# Mutating a minibinder against an Asgard PIG-L family deacetylase

Target, a PIG-L family deacetylase from the Asgard group: MSQKKNKPLTIVSVFAHPDDEAGVIGTMANHSDRGDSVHGIFLTKGENASSLCCTPEEIIEIRTNHARKIEKILDVEYRLLDLPDSGVFPSVENAKKLAAVFKELKPDIIITWTQAISLGVGHPDHRYTHSITLDAISYARYKNPEDEFSPHREPVGLYTNYFLNDTNNHQPFFIDVSNQFDKIMAVLDVYLEAYGNWPVKKFVQNQLQQFGRMAGVKYAEAFNKLLWRTAQTYLY

Starting minibinder: GNVLEDYLDEIAERLGPFLGDHLPPLLDFFRRLGPDATEADVDADPSLTDEDKELAKAMIKGFEDYARRRAAR

Co-folded model of the target and the binder:
């Protein structure tokens, strides 16, 4: 059984802005290392980053270059879509645009933004990304004359990123990422090219350690599991 | 607000989720000490755990860079 040959999976993340995937990088790296097809979809290019003193056009170039570098580090494919930063809106049109991507890629697993709120009201783009993703999973089951792709009707597992103390969290689903720490830090270093000593690396390390202690490993990432792709046979 | 408060707002909004229960004592420390807080101030503060102290020192380095970038605009 441990030597059973498995078909590679297709893993698709959907977030609003480049760097939103910081809490799931190690899991993406695990899947890529195993030979799965891993795709990071961002609904925007992140062009309105308020802490950068650049024009939106300059920020788009910076974020595109970040994506190219990260693809090489993780051996994944990134795609930055063209919804406007701070203008992500749940609509049939936007959901069908994402549904076309799901029909093209045929994901087995989708990761997206959590609905949970830990501090303040959160960025609307994040919660609308969650809404658009759910609608896109449904729309992807049907033909659309405006795209060329066949429907995707196979079972899809759905997860969201997880932050400790968020409201409305499910029980955490932990992924051991202890072997991915260097890749996680390398990806964060790419994003830090624009921000200098912004303390994201230490903060992400602290969360990885905290989840690791909860899961009995050195470093873990955590997820809410919303849709079951397959059933388990045993309790562990 | 001022440069420190802008920085703390960005920390809370963008990185706060990673900190969980560490966030309130860190924000409180910087709001009490102000923009000139040092690593020695961190080490001397009895309200910070050892983990909070490491996070606070990272925030000091980040703020120095943030403030320098703001001044250069």
């Amino acid at each position: 059984m441990s030597q059973k040959k498995n078909k590679p999976l297709t893993i698709v993340s959907v977030f609003a802005h480049p760097d939103d995937e910081a809490g799931v990088i190690g899991t993406m790296a695990n899947h890529s290392d195993r030979g799965d097809s891993v795709h990071g979809i961002f609904l925007t290019k992140g062009e309105n980053a308020s802490s950068l003193c650049c024009t939106p056009e300059e920020i788009i170039e910076i974020r595109t270059n970040h994506a190219r570098k990260i693809e090489k580090i993780l051996d994944v494919e990134y795609r930055l879509l063209d919804l406007p930063d701070s203008g992500v809106f749940p609509s049939v049109e936007n959901a069908k645009k994402l549904a076309a991507v799901f029909k093209e890629l045929k994901p087995d697993i989708i990761i997206t933004w959590t609905q949970a709120i830990s501090l303040g009201v959160g960025h609307p783009d994040h919660r609308y990304t969650h809404s658009i993703t759910l609608d896109a999973i449904s729309y992807a089951r049907y033909k659309n004359p405006e795209d060329e792709f066949s429907p995707h009707r196979e079972p899809v597992g759905l997860y969201t990123n997880y932050f400790l103390n968020d409201t409305n969290n499910h029980q955490p689903f932990f992924i051991d990422v202890s072997n991915q720490f260097d890749k996680i830090m390398a990806v964060l270093d790419v994003y830090l090219e624009a921000y200098g000593n912004w303390p994201v690396k230490k903060f992400v390390q602290n969360q990885l350690q905290q989840f690791g202690r909860m899961a009995g490993v050195k470093y873990a990432e955590a997820f809410n599991k919303l849709l079951w792709r397959t059933a388990q046979t045993y309790l562990y | 607000g001022n440069v420190l408060e802008d920085y703390l707002d960005e920390i809370a909004e963008r990185l706060g989720p990673f900190l969980g229960d560490h966030l309130p004592p860190l924000l409180d420390f910087f709001r009490r000490l102000g923009p000139d807080a040092t690593e020695a101030d961190v080490d001397a503060d009895p309200s910070l755990t050892d983990e909070d102290k490491e996070l606070a020192k990272a925030m000091i380095k980040g703020f120095e860079d943030y403030a320098r970038r703001r001044a250069a605009r």

All structures and changes in binding described here come from computation, not from experiment.

## Helices 1 and 4 around the target's Trp198 and Phe203

Binder Arg14, in helix 1, forms a salt bridge with target Asp19, hydrogen-bonds to Ser51 and Tyr195, and rests on Trp198, but lies near the like-charged Arg63. What does mutating Arg14 to Val do?

Prediction: The mutation is predicted to impair binding. Valine keeps only the Trp198 contact, and the lost polar bonds probably outweigh any relief from repulsion.

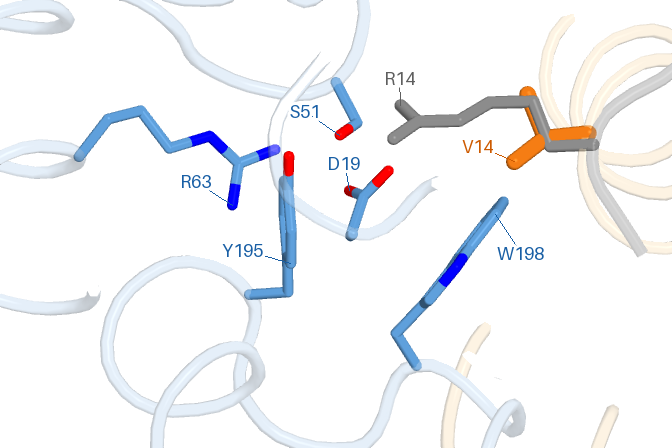
Arg14 to Val beside target Asp19, Ser51, Arg63, Tyr195 and Trp198, with the old side chain gray, the new one orange and target residues blue. Only one of the repeated predictions is pictured each time, with dashes for its possible hydrogen bonds; the discussion ignores those that don't recur across predictions.

Binder Leu15, also in helix 1, nestles against target Trp198, Pro199, Val200 and Phe203. How does Leu15 to Met compare?

Prediction: It is predicted to be neutral, so the baseline stays. Methionine gives up Pro199 but seems long and greasy enough to serve the rest of the patch.

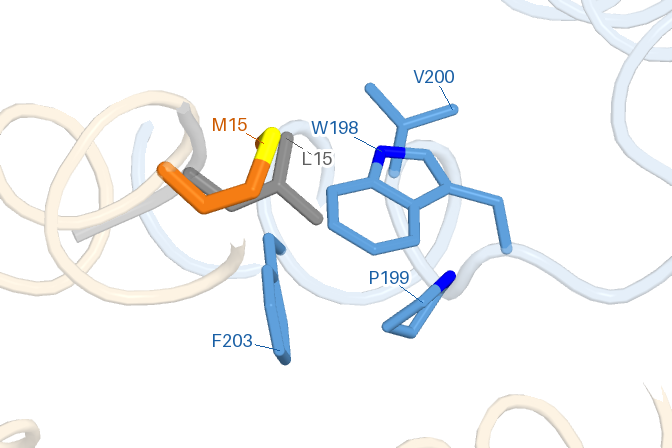
Leu15 to Met among target Trp198, Pro199, Val200 and Phe203.

In helix 4, binder Met59 leans on target Phe203. What follows from Met59 to Gln?

Prediction: The model finds this mutant far less likely to bind. Glutamine only grazes Pro199 and Phe203, and its polar amide presumably suits an aromatic face poorly.

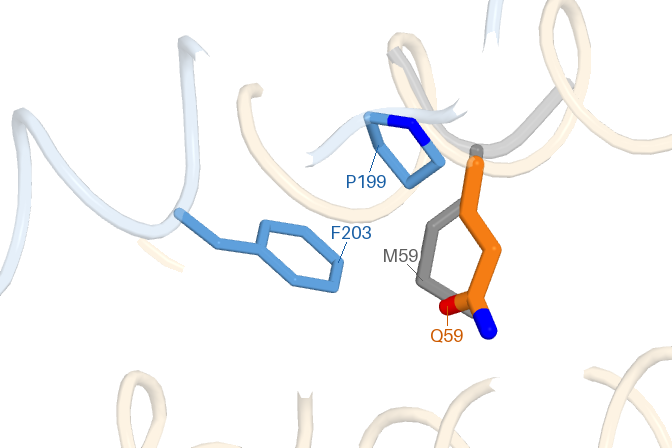
Met59 to Gln near target Pro199 and Phe203.

Binder Tyr7, early in helix 1, lies against target Trp198. What about Tyr7 to Trp?

Prediction: This is predicted to be deleterious. The larger ring keeps Trp198 and also reaches Pro199, so the contacts do not explain the decline.

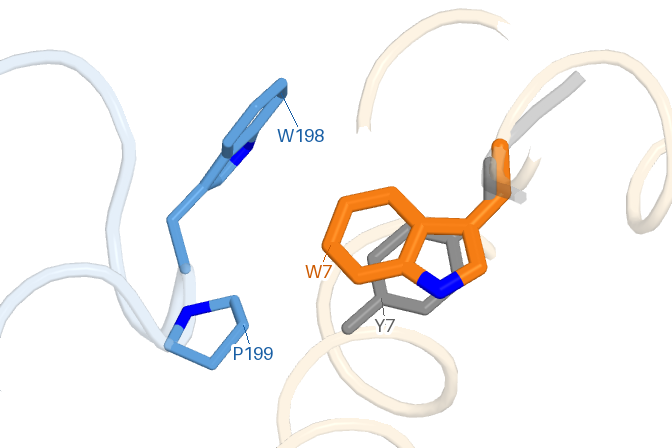
Tyr7 to Trp with target Trp198 and Pro199.

Binder Ala12, in helix 1, has no lasting contact with the target. How does Ala12 to Trp fare?

Prediction: It is predicted to destabilize the complex. Tryptophan merely brushes target Leu119, and although hydrogen bonds to target Ser51 and Asn206 appear elsewhere, its bulk may be awkward to accommodate.

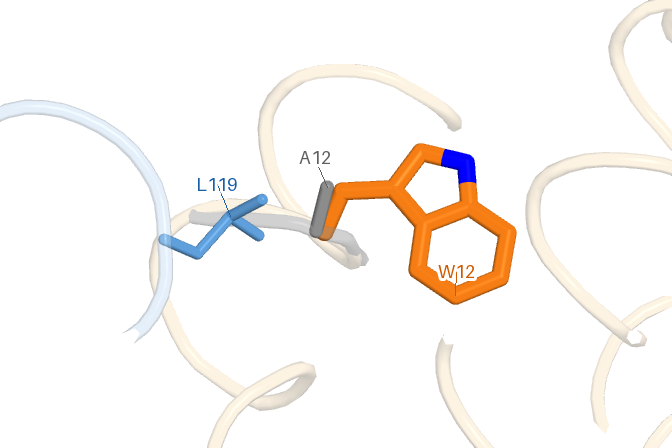
Ala12 to Trp near target Leu119.

Back at binder Leu15, with its hold on target Trp198, Pro199, Val200 and Phe203, what does Leu15 to Val do?

Prediction: Binding is predicted to be severely impaired. Valine reaches only Val200 and Phe203, and binder Tyr7 also leaves Trp198. Unlike leucine or methionine, valine is short and branches next to the backbone, which may cost both reach and helix stability.

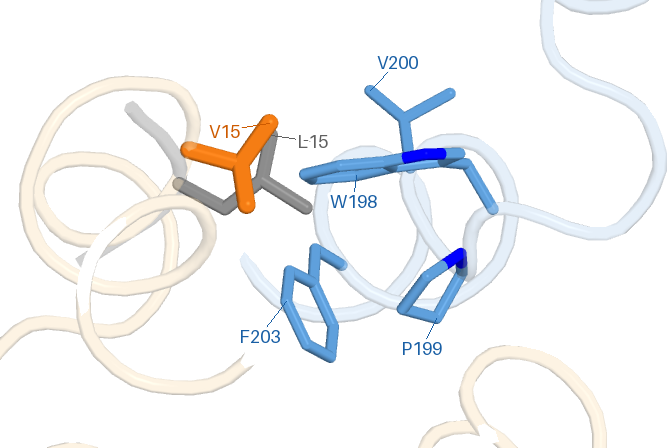
Leu15 to Val among target Trp198, Pro199, Val200 and Phe203.

## Helix 4 along the target's Asn197 to Asn206

Binder Gly62 makes only glancing contact with target Asn197 and Trp198. What happens with Gly62 to Thr?

Prediction: The mutation is predicted to be strongly deleterious. Threonine presses on Asn197, Trp198 and Pro199, but binder Arg14 stops packing against Trp198, and Arg69 against Tyr195. A side chain here probably crowds a close approach that glycine allows.

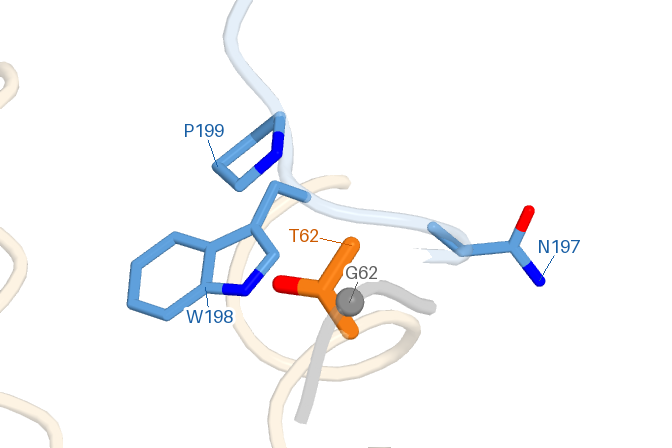
Gly62 to Thr against target Asn197, Trp198 and Pro199.

Binder Asp65 sits against target Asn197 and hydrogen-bonds to its backbone. What is the effect of Asp65 to Ala?

Prediction: By the model, the mutant is less likely to bind. Alanine cannot make that bond and hardly reaches Asn197. Binder Arg69 and Arg73 also lose target Tyr195 and Cys53, suggesting that the aspartate anchors this end of the helix.

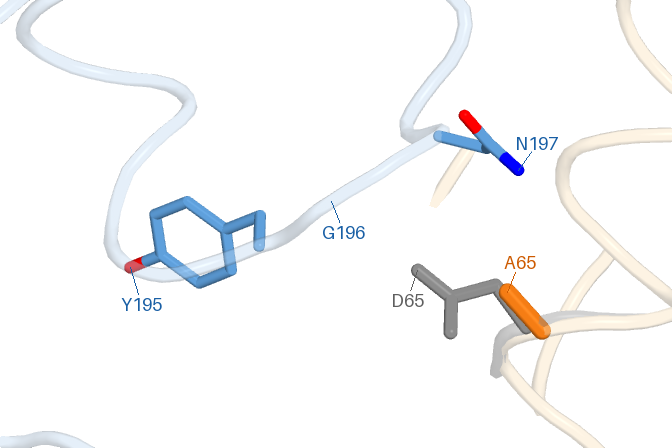
Asp65 to Ala beside target Tyr195, Gly196 and Asn197.

Returning to binder Gly62, which skims target Asn197 and Trp198, how does Gly62 to Gln behave?

Prediction: It is predicted to destabilize the complex greatly. Glutamine meets Trp198, but the binder shifts, pulling its Tyr7 and Glu10 off Trp198 and its Ile11 off Pro199. As with threonine, lack of room is the likely cause.

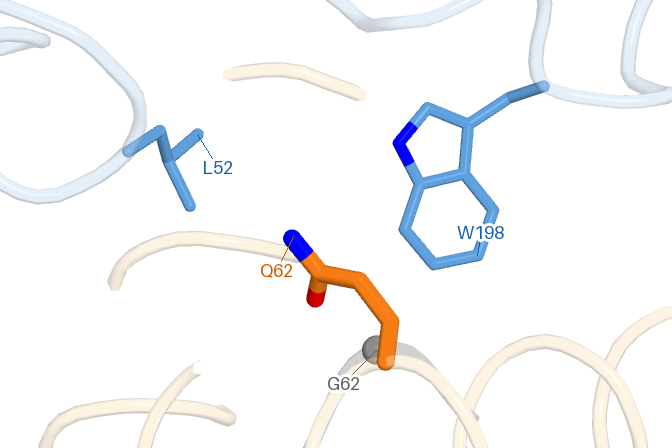
Gly62 to Gln near target Leu52 and Trp198, with the old binder laid onto the new pose.

Binder Leu55 touches target Lys202, Phe203 and Asn206. Does Leu55 to Met change anything?

Prediction: The swap is predicted to be neutral and is not kept. Methionine drops Lys202 but retains Phe203 and Asn206, so a hydrophobic side chain of similar size appears sufficient.

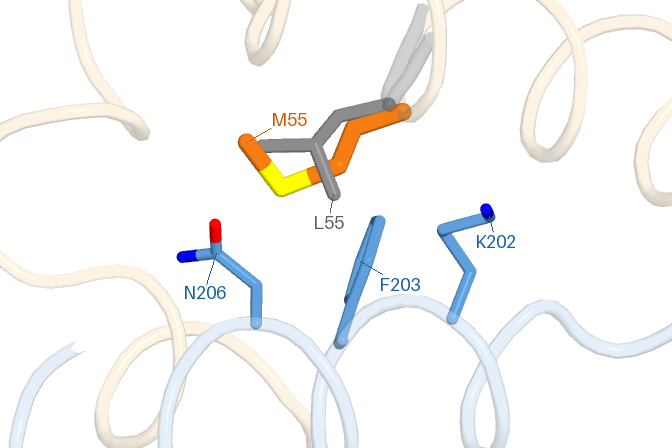
Leu55 to Met with target Lys202, Phe203 and Asn206.

## The end of helix 1 and the middle of helix 4

Binder Pro17, near the end of helix 1, rests on target Phe163. What comes of Pro17 to Met?

Prediction: This mutation is predicted to improve binding, and the mutant becomes the baseline. Methionine still contacts Phe163, while binder Glu10 slips off Trp198. A flexible side chain may fit the ring better, and replacing proline frees a backbone NH for hydrogen bonding.

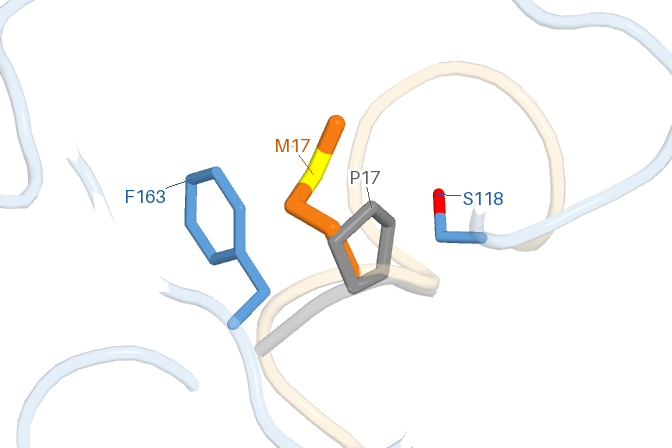
Pro17 to Met near target Ser118 and Phe163.

In this baseline, binder Lys61 in helix 4 lies along target Asn197. How does Lys61 to Gly compare?

Prediction: It is predicted to be neutral, leaving the baseline unchanged. Glycine's backbone hydrogen-bonds to Asn197, while binder Asp65 loses a hydrogen bond to that residue. The lysine side chain seems dispensable.

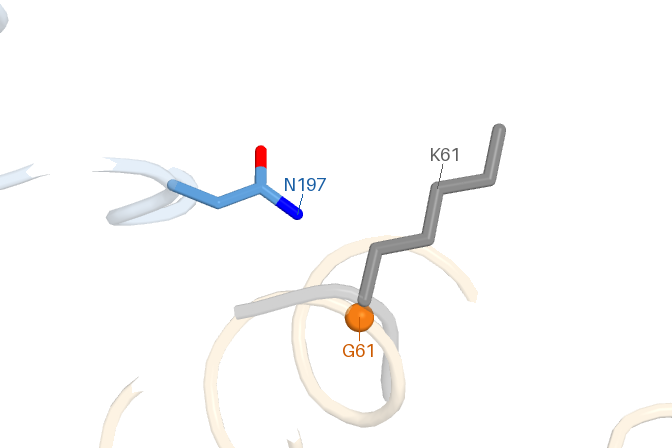
Lys61 to Gly beside target Asn197.

With Met17 in place, binder Leu15 still contacts target Trp198, Pro199, Val200 and Phe203. What does Leu15 to Val do now?

Prediction: Again it is predicted to be deleterious, though less severely. Valine loses only Pro199 this time. Methionine loses the same contact without penalty, so valine's short, branched shape is the likelier problem.

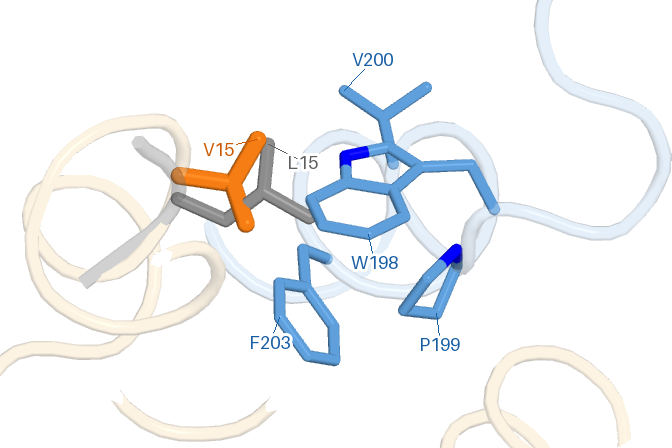
Leu15 to Val in the Met17 baseline, among target Trp198, Pro199, Val200 and Phe203.

Binder Leu19 closes helix 1 and touches target Phe203. What about Leu19 to Phe?

Prediction: The mutant is much less likely to bind, by the model. The new ring keeps Phe203 and binder Leu26 gains it, but binder Ile11 loses it. Extra bulk may disturb the packing around this target residue.

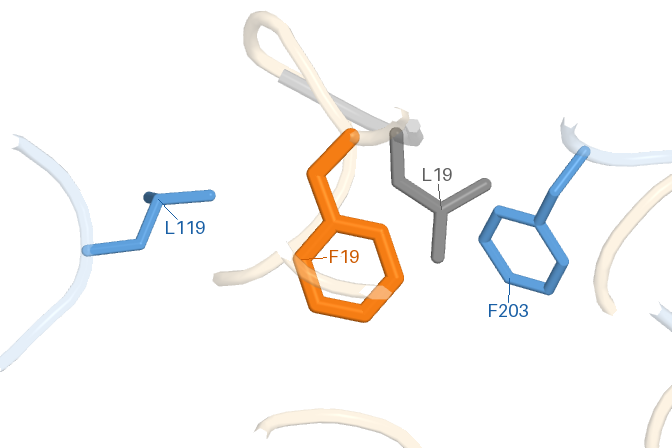
Leu19 to Phe near target Leu119 and Phe203.

Binder Lys61 still lies against target Asn197. What is the effect of Lys61 to Pro?

Prediction: It is predicted to be beneficial, and Pro61 joins Met17 in the baseline. Proline keeps the Asn197 contact and adds none, so the contacts leave the gain unexplained. Proline usually disrupts helices, making this a poor rule to generalize.

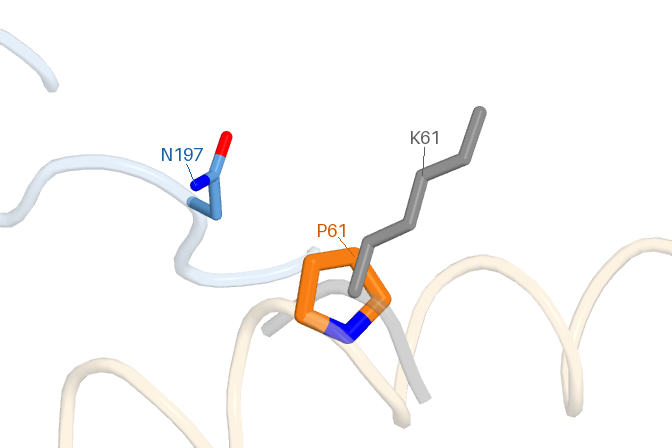
Lys61 to Pro beside target Asn197.

## The turn facing the target's Asn165

Binder Asp21, in the loop after helix 1, now only grazes target Asn165. Does Asp21 to Gly matter?

Prediction: Predicted binding is essentially unchanged, and the baseline stands. Glycine makes no persistent target contact, but the aspartate probably contributes little to begin with.

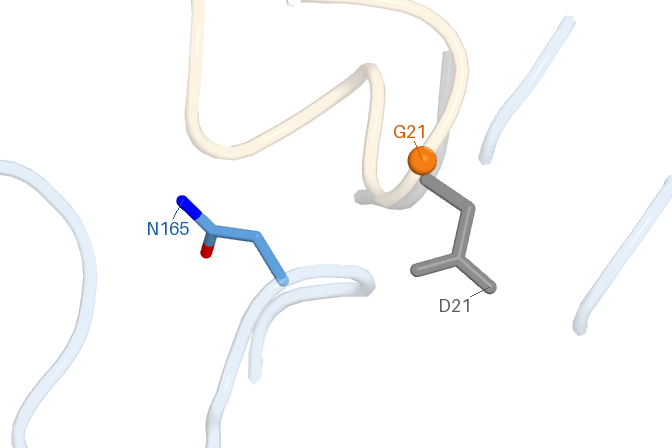
Asp21 to Gly near target Asn165.

Binder Leu19 remains in contact with target Phe203. How does Leu19 to Thr fare?

Prediction: The mutation is predicted to stabilize the complex and enters the baseline. Threonine keeps Phe203, its backbone hydrogen-bonds to target Asn165, and binder Glu10 regains Trp198. Taken with the phenylalanine mutant, this suggests that a smaller residue lets the turn settle against the target.

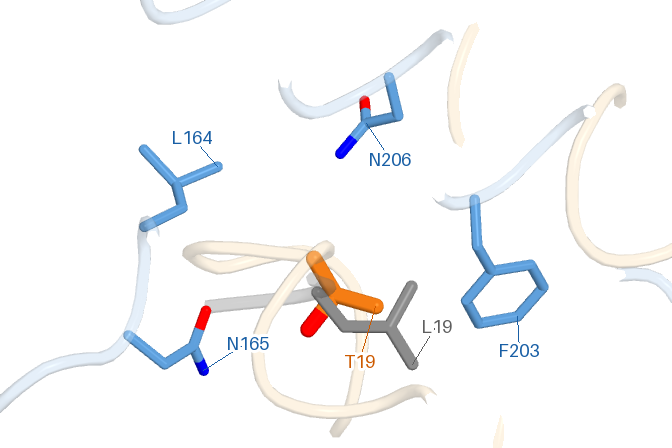
Leu19 to Thr with target Leu164, Asn165, Phe203 and Asn206.

Next door, the backbone of binder Gly20 hydrogen-bonds to target Asn165. What follows from Gly20 to His?

Prediction: It is predicted to impair binding and is not kept. Histidine only skims target Leu164 and Asn165, and Gly20's bond is gone. Binder Met17 also loses its backbone bonds to both residues, as does Phe18 to Asn206. The turn probably needs glycine's small size or backbone freedom.

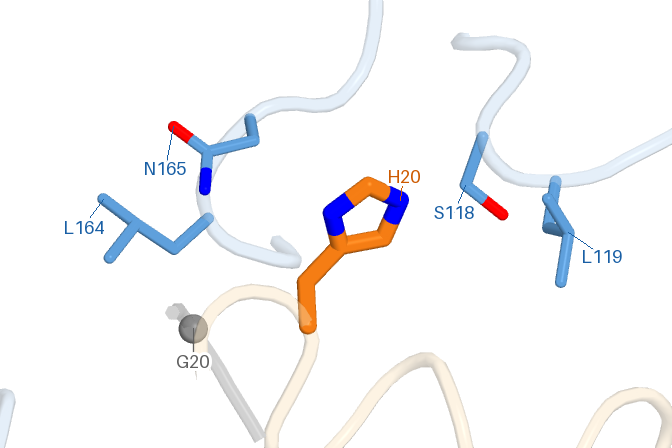
Gly20 to His near target Ser118, Leu119, Leu164 and Asn165.

## The whole interface

The best design carries Pro17 to Met, Leu19 to Thr and Lys61 to Pro. It has a confidently modelled interface and is predicted to be far more likely to bind than the starting design.

Final minibinder: GNVLEDYLDEIAERLGMFTGDHLPPLLDFFRRLGPDATEADVDADPSLTDEDKELAKAMIPGFEDYARRRAAR

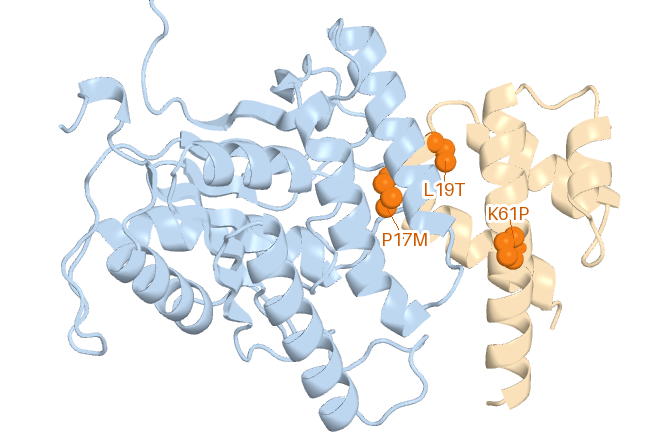
The final complex, with the target pale blue, the binder pale orange and the side chains that differ from the start as orange spheres.

The predictions favor hydrophobic cover for the target's Trp198, Pro199, Val200 and Phe203, supplied by binder Tyr7, Ile11, Leu15, Phe18, Leu55 and Met59. Leucine or methionine serves at 15 and 55, and methionine is preferred to glutamine at 59. Arginine is favored over valine at 14, although in the final model it keeps only its Trp198 contact.

Around that core, they favor a close backbone fit. Binder Met17 meets target Phe163, and with the small Thr19 and Gly20 forms a turn that hydrogen-bonds to target Leu164 and Asn165. Opposite target Asn197, they favor binder Pro61, no side chain at 62, and a hydrogen-bonding aspartate at 65.

They disfavor added bulk at binder positions 7, 12, 19, 20 and 62, and valine at 15. Touching more of this target does not by itself improve predicted binding.